Mutating a nanobody against bacterial dihydroorotate dehydrogenase

The target is a bacterial protein annotated as dihydroorotate dehydrogenase: MPVFLILSACPDADTAQRLARTLVEERLAACVSLLPGAVSTYRWQGQVEQATEVQLLAKTSADRRDALMARLAELHPYELPEILAVETAAGLPAYRDWVVAETRADARAPE

The starting binder is a nanobody, numbered sequentially along its chain: QVQLQESGGGLVQPGGSLRLSCAASGFTLSKLSMSWVRQAPGEGREWVSAISRGLASTYYADSVKGRFTIARDNVKNTLYLLMDSLKSDDTAVYYCARAMMILASKFIADIWGQGTQVTVSS

Structure prediction before any mutation:
């Protein structure tokens, strides 16, 4: 089963850490890496703007990809969050197996 | 229809505490980002605190950090601002507002309450 990377930009470390914890606890991601110090440059309402953000990088299985993206959209503080999926072309077989094993559906639905 | 109603303001001595309430009707507070904004006499509006949709991340202006606490009660559909160690500089009309964090860290407020007066004097 292919492993996917899910990218999302977060406004600060506390938000990113809480999202990461929730995604792992609910077995939507096997691991979530947080990369601070991202500088996002974008055009908004005709002006080029910048923000400092934390890049969230989740590792998940193909069959959990869509559920992870939907949950992240529900929990994300932005109304239009960056949520992008990238399929990995290859990976260490034992690591891929671990990602699949840790992302089996969680009977604990969001409360 | 959508409404916000602030309460809990009043006169308090320096070092005192107050709890402001904002009752929301016509929408669910937990589905939206919410904020407190204040305006002192003769001053512009000063953003005070916010709580985000979703995981309820909290944000504070430096002038109130460590003294004020924003909280949300989802059962009562009510936003709170717990104010401790009040100073004369905190005297203002306090408004709650529905805020939106569209993308990146930029808040846009669109629905405002009528405000509640907080006066800090000896």
């Amino acid at each position: 089963m292919p492993v996917f990377l899910i990218l999302s930009a977060c406004p600060d470390a506390d938000t990113a850490q809480r999202l990461a914890r929730t995604l792992v606890e609910e077995r939507l991601a096997a691991c979530v890496s947080l990369l601070p110090g991202a500088v996002s440059t974008y055009r908004w309402q005709g002006q080029v703007e910048q923000a400092t953000e934390v890049q969230l990088l989740a590792k998940t299985s193909a069959d959990r990809r869509d559920a992870l993206m939907a949950r992240l959209a529900e929990l994300h503080p932005y109304e239009l969050p960056e949520i992008l999926a990238v399929e990995t072309a290859a990976g260490l077989p034992a690591y891929r197996d671990w990602v699949v094993a840790e992302t089996r559906a969680d009977a604990r639905a969001p409360e | 229809q959508v409404q916000l109603q602030e309460s809990g303001g009043g006169l308090v001595q320096p070092g005192g505490s107050l709890r402001l309430s904002c009752a929301a009707s016509g929408f669910t507070l937990s589905k939206l980002s919410m904020s407190w904004v204040r305006q002192a006499p003769g001053e512009g509006r000063e953003w005070v605190s916010a709580i985000s949709r979703g995981l309820a991340s909290t944000y504070y202006a430096d002038s109130v950090k460590g003294r004020f606490t924003i909280a949300r009660d989802n059962v009562k559909n009510t936003l709170y601002l717990l104010m401790d160690s009040l100073k004369s500089d905190d005297t203002a009309v306090y408004y709650c507002a529905r805020a939106m964090m569209i993308l990146a860290s930029k808040f846009i407020a669109d629905i405002w309450g009528q405000g509640t007066q907080v006066t800090v004097s000896s």

Every structure and effect on binding described here is a computational estimate, and none has been measured.

The first mutant is L103R, in the binder's CDR3 loop, where Leu103 rests against the target's Tyr42 and Trp44. This mutation is predicted to benefit binding, and the mutant becomes the baseline, the best design so far. Arg103 lies against the target's Tyr42 and Tyr78 and forms a salt bridge with Glu53. Arginine probably suits a spot where aromatic rings adjoin an acid, even though a neighboring backbone hydrogen bond to the target's Leu80 is lost.

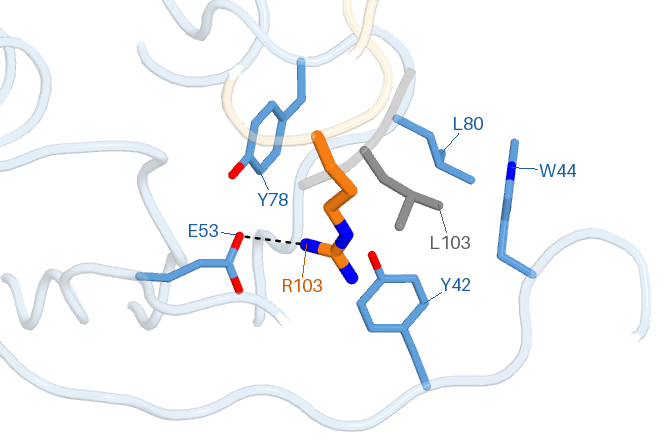
L103R, with the old side chain gray, the new one orange, and target residues including Tyr42, Glu53 and Tyr78 blue. Only one of the repeated predictions is pictured each time, with dashes for its possible hydrogen bonds; some don't hold up in repeat predictions, and the text doesn't count them.

K106R replaces a CDR3 lysine that pairs with the target's Glu49. The K106R form is predicted to grip the target about as tightly, so the baseline stays. Arg106 keeps the salt bridge, which suggests that either positive side chain serves.

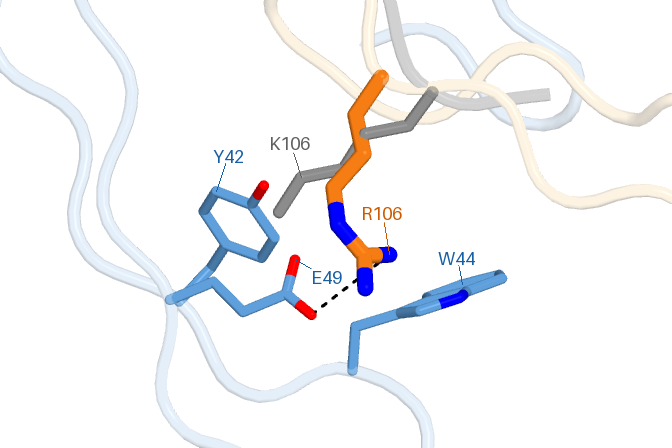
K106R beside the target's Tyr42, Trp44 and Glu49.

Next come M101R, A104P and F107W, all in CDR3. Met101 touches the target's Pro11, Pro77 and Tyr78 and bonds backbone to backbone with Glu79. The binder's Ala104 meets Pro11 and hydrogen-bonds to Tyr78, while its Phe107 has no lasting contact. Together the mutations lower predicted affinity and are dropped. Pro104 gains contacts, but Arg101 leaves the target's Pro77 and the binder's Ser57 loses its bond to the target's Thr15. A charge may fit poorly at 101, though no mutation is isolated.

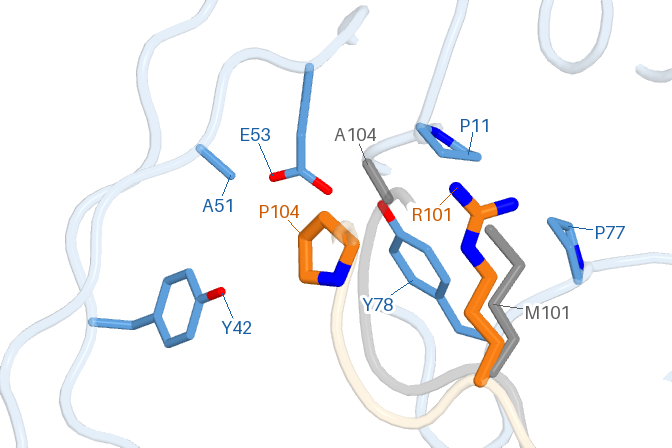
M101R and A104P among target residues including Pro11, Pro77 and Tyr78.

M101L with A104P changes the same two residues facing the target's Pro11 and Tyr78. If the binder undergoes both, the complex is expected to form less readily, and the baseline stands. The model cannot place this mutant reliably, so contacts offer no explanation.

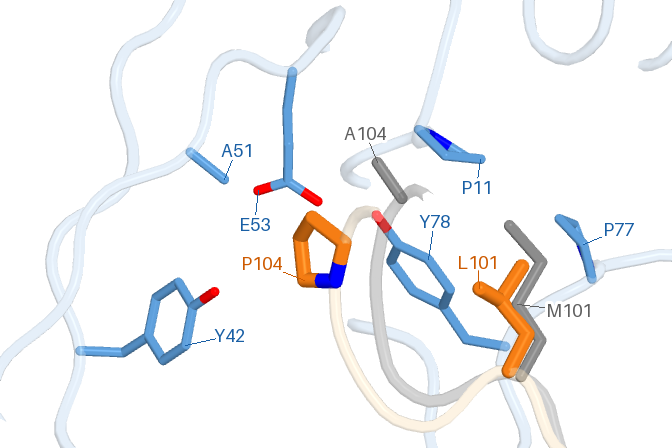
M101L and A104P near the target's Pro11, Tyr42, Pro77 and Tyr78.

Another mutant combines M101L and A104P with I102F, replacing an isoleucine that leans on the target's Trp44. This set is predicted to be neutral for binding and is not kept. Phe102 touches the target's Trp44 and Glu79, Leu101 its Pro77 and Tyr78, and Pro104 its Pro11, Ala51, Glu53 and Tyr78. Only I102F separates this mutant from the previous one, so phenylalanine helps in this setting, perhaps by covering more surface.

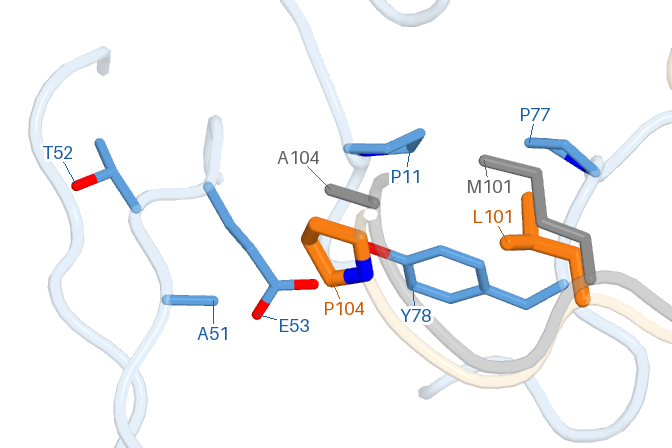
M101L and A104P with the target's Pro11, Ala51, Glu53, Pro77 and Tyr78.

S52G, in CDR2, and M101S alter two residues that both touch the target's Pro77. This form is predicted to grip far less tightly and is discarded. No dependable pose emerges. Shortening both side chains may remove the packing around Pro77, and glycine may also loosen the loop.

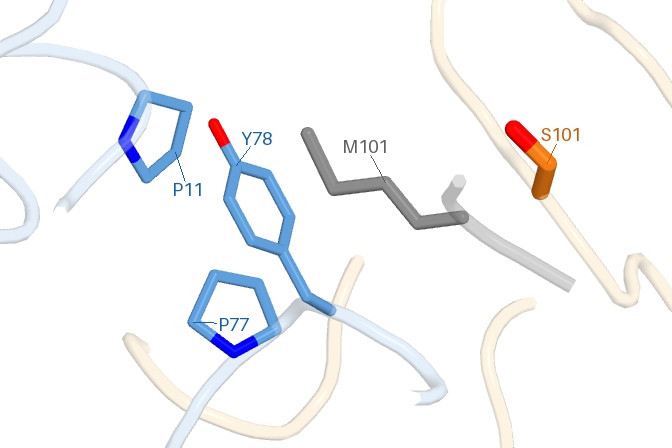
M101S, laid onto the earlier design's pose, by the target's Pro11, Pro77 and Tyr78.

R103V replaces the arginine that meets the target's Tyr42, Tyr78 and Glu53. It lowers predicted affinity, so Arg103 stays. The mutant's placement is uncertain, but short, uncharged valine cannot form the salt bridge and probably reaches the rings less well.

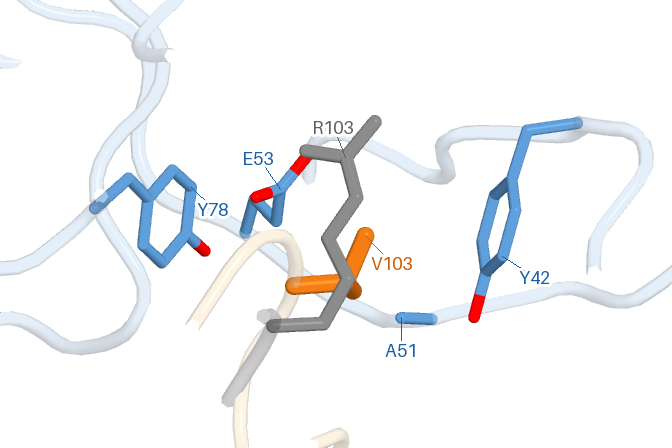
R103V with the target's Tyr42, Ala51, Glu53 and Tyr78.

S57Q, R103Y and K106Y come together. Ser57 hydrogen-bonds to the target's Thr15 and Arg18, while Arg103 and Lys106 pair with its Glu53 and Glu49. With these mutations the complex is expected to form far less readily, and none is kept. The model finds no convincing arrangement, and the removal of positive charge facing those acids is a plausible cause.

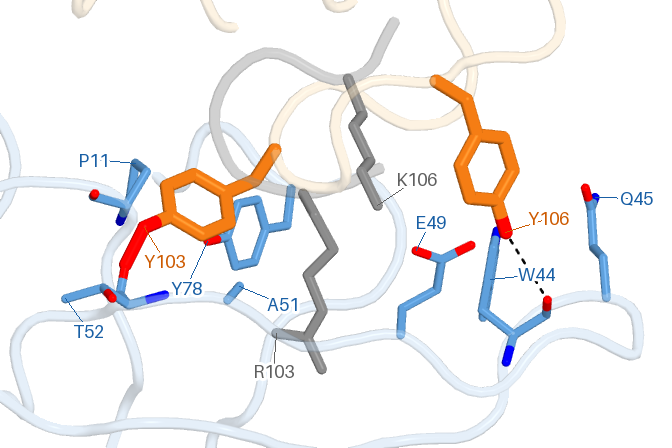
R103Y and K106Y among target residues including Trp44, Glu49 and Tyr78.

S52A, I102F and A104P change residues that touch the target's Pro77, Trp44 and Pro11, respectively. The combination is predicted to benefit binding and becomes the baseline. Ala52 and Pro104 keep those partners, Phe102 hydrogen-bonds through its backbone to the target's Glu79, and the binder's Met101 shifts from Pro11 and Pro77 toward Trp44. With contacts both gained and lost, the reason is unclear, though proline may steady the loop.

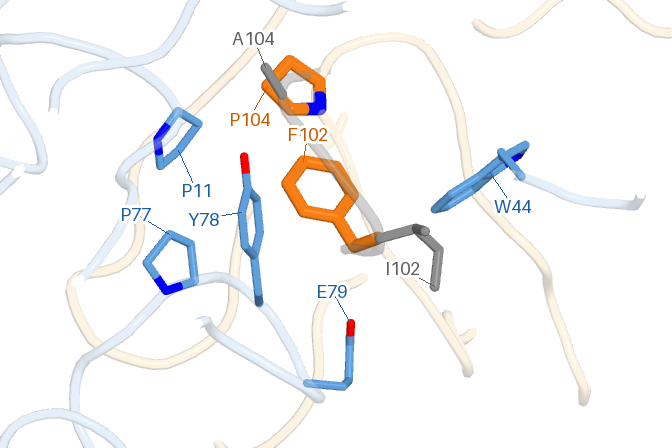
I102F and A104P near the target's Pro11, Trp44 and Glu79.

The next mutant carries R53F, Y59K and P104W. In CDR2, Arg53 hydrogen-bonds to the target's backbone at Ala73, His76 and Tyr78, and Tyr59 bonds to its Asp12. Pro104 sits on the target's Pro11. This form is predicted to hold the target far less tightly and is set aside. It has no trustworthy pose. Phenylalanine cannot donate arginine's hydrogen bonds and tryptophan may crowd position 104, but the three effects cannot be separated.

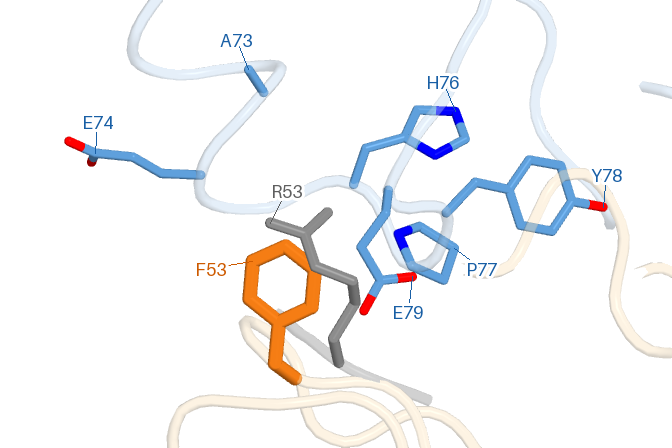
R53F beside target residues including Ala73, His76 and Tyr78.

G54Y, Y59I and R103I follow. Gly54 grazes the target's Glu74 and Leu75, Tyr59 bonds to its Asp12, and Arg103 meets its Trp44, Tyr78 and Glu53. The set sharply lowers predicted affinity, leaving the baseline unchanged. The binder cannot be placed with confidence. The isoleucines give up polar interactions, and there may be little room for a ring at 54.

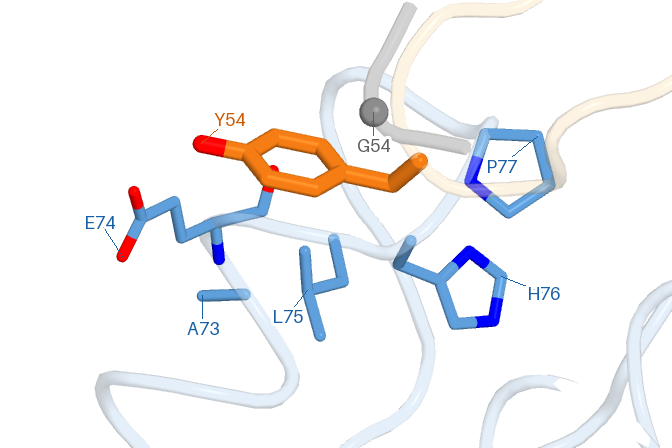
G54Y, laid onto the earlier design's pose, along the target's Ala73 to Pro77.

S57Y, K106S and I108M span two loops. Ser57 bonds to the target's Thr15, Lys106 engages its Tyr42, Trp44 and Glu49, and Ile108 touches its Trp44 and Gln45. After these mutations the complex is expected to form much less readily, so they are dropped. Tyr57 lies on Thr15 and Arg18 without a hydrogen bond, Ser106 trades the salt bridge for a hydrogen bond, and Met108 keeps only Trp44. The binder's Tyr59 also lets go of the target's Asp12, so weakened polar pairing may be responsible.

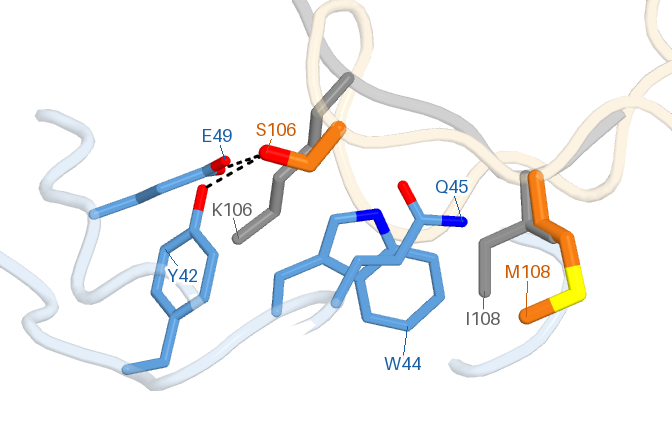
K106S and I108M, with the old binder laid onto the new pose, by the target's Tyr42, Trp44, Gln45 and Glu49.

M100R, M101L and A109F all fall in CDR3. Met100 only brushes the target's Glu79, Met101 now rests on its Trp44, and Ala109 has no persistent contact. The trio is predicted to benefit binding and is carried forward. Arg100 forms a salt bridge with Glu79, while Leu101 settles on the target's Pro77 and Tyr78 and bonds to the Glu79 backbone. Phe109 has no steady partner. The charge pair and the reseated loop are likely contributors, though neither is tested alone.

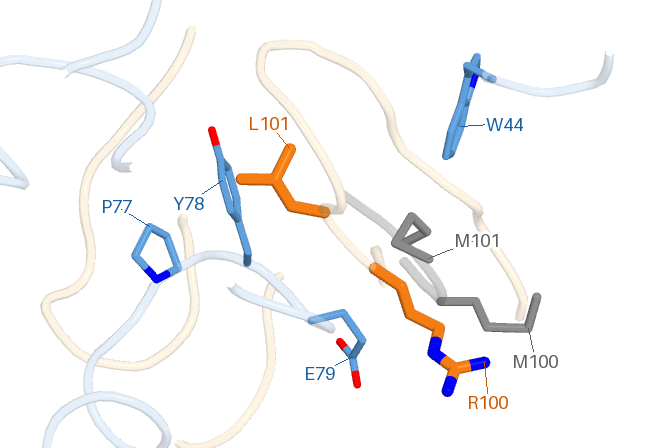
M101L and M100R with the target's Trp44, Pro77, Tyr78 and Glu79.

F102I and R103M replace the ring lying on the target's Trp44, Glu79 and Leu80 and the arginine on its Tyr42. This form is predicted to grip less tightly and is not kept. Ile102 retains Trp44 and bonds to the Leu80 backbone, and Met103 touches Tyr42 and Trp44. The smaller surface at 102, the missing charge at 103, or both could account for the decline.

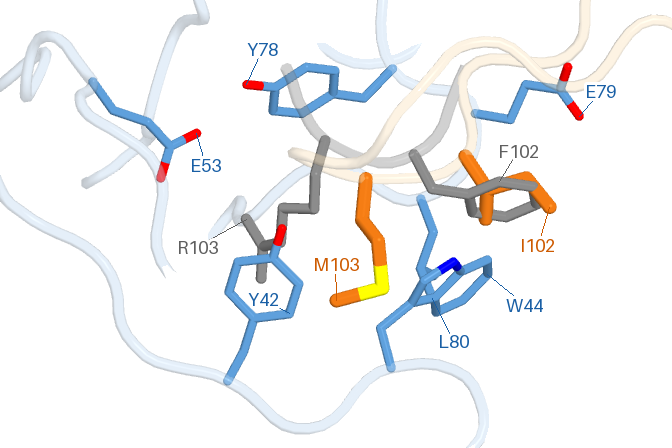
F102I and R103M among target residues including Tyr42, Trp44, Glu79 and Leu80.

R100W, K106T and I108L change the partners of the target's Glu79, Glu49 and Trp44, respectively. They greatly lower predicted affinity, and the baseline holds. Trp100 still touches Glu79, and Thr106 and Leu108 touch Trp44, but neither salt bridge survives. Packing alone apparently does not substitute for charge pairing here.

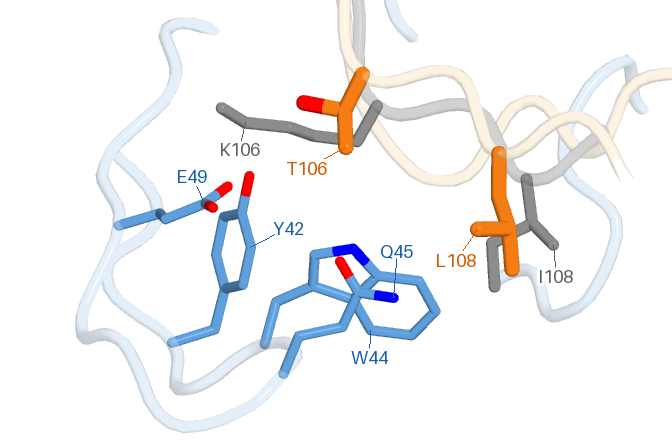
K106T and I108L beside the target's Tyr42, Trp44, Gln45 and Glu49.

K31N, in CDR1, and D110S, in CDR3, replace residues with no stable target contact. If the binder undergoes both, the complex is expected to form more readily, and this becomes the baseline. Neither new residue steadily touches the target, so direct contacts do not explain the gain. An indirect effect on loop shape or local charge is possible.

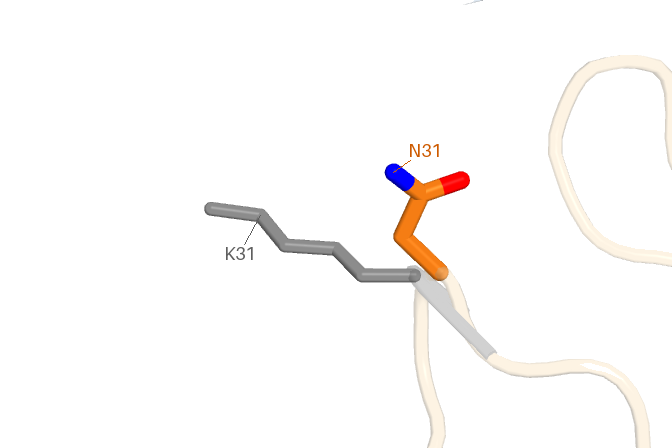
K31N, with no target residue close enough to draw.

S30R changes another CDR1 residue without a regular target partner. The S30R form is predicted to grip about as tightly, so Ser30 stays. Arg30 finds no partner either, suggesting that added positive charge does little on its own.

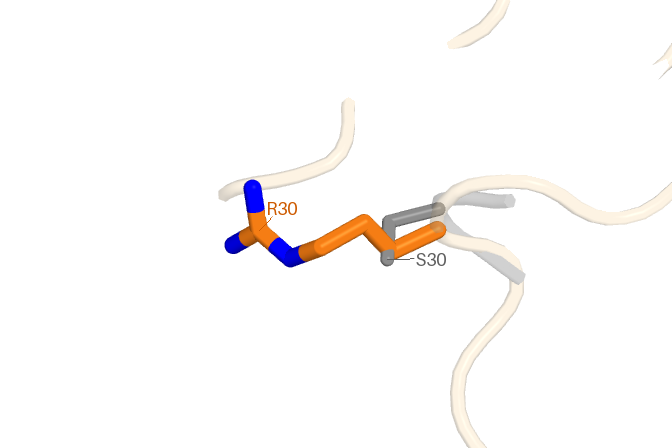
S30R, with no target residue near enough to show.

The best design carries K31N, S52A, M100R, M101L, I102F, L103R, A104P, A109F and D110S, and is predicted to bind far better than the start, with a confidently modelled interface. Its sequence is: QVQLQESGGGLVQPGGSLRLSCAASGFTLSNLSMSWVRQAPGEGREWVSAIARGLASTYYADSVKGRFTIARDNVKNTLYLLMDSLKSDDTAVYYCARARLFRPSKFIFSIWGQGTQVTVSS

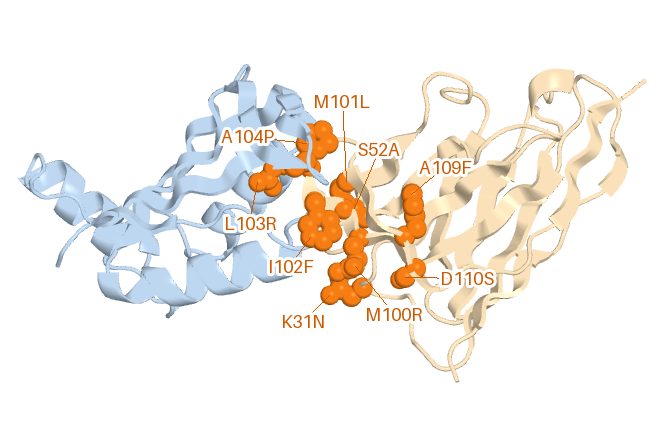
The final complex, with the target pale blue, the binder pale orange and side chains that differ from the start as orange spheres.

The predictions favor a CDR3 that combines positive charge with close packing. Lys106 pairs with the target's Glu49, and arginine does about as well there. Arg98 and Arg100 meet the target's Glu79, with Arg98 holding the salt bridge in the final model. Arginine is also favored at 103, although its early bridge to the target's Glu53 is absent from that model, leaving contact with Tyr42. For packing, the best design sets Leu101 on the target's Pro77 and Tyr78, Phe102 and Ile108 on its Trp44, and Pro104 on its Pro11. The leucine and proline appear in both better and worse mutants, so neither is established as a gain alone.

In CDR2, the favored design keeps small Ala52 on the target's Pro77 and nonpolar Leu55 against its Arg18, Leu19 and Leu75. Hydrogen bonds run from Arg53 to the target's backbone, and from Ser57 and Tyr59 to its Thr15 and Asp12. Judging mostly from combined mutations, the predictions disfavor replacing these hydrogen-bonding residues, shrinking 52 and 101 together, and removing the positive charges at 100, 103 and 106.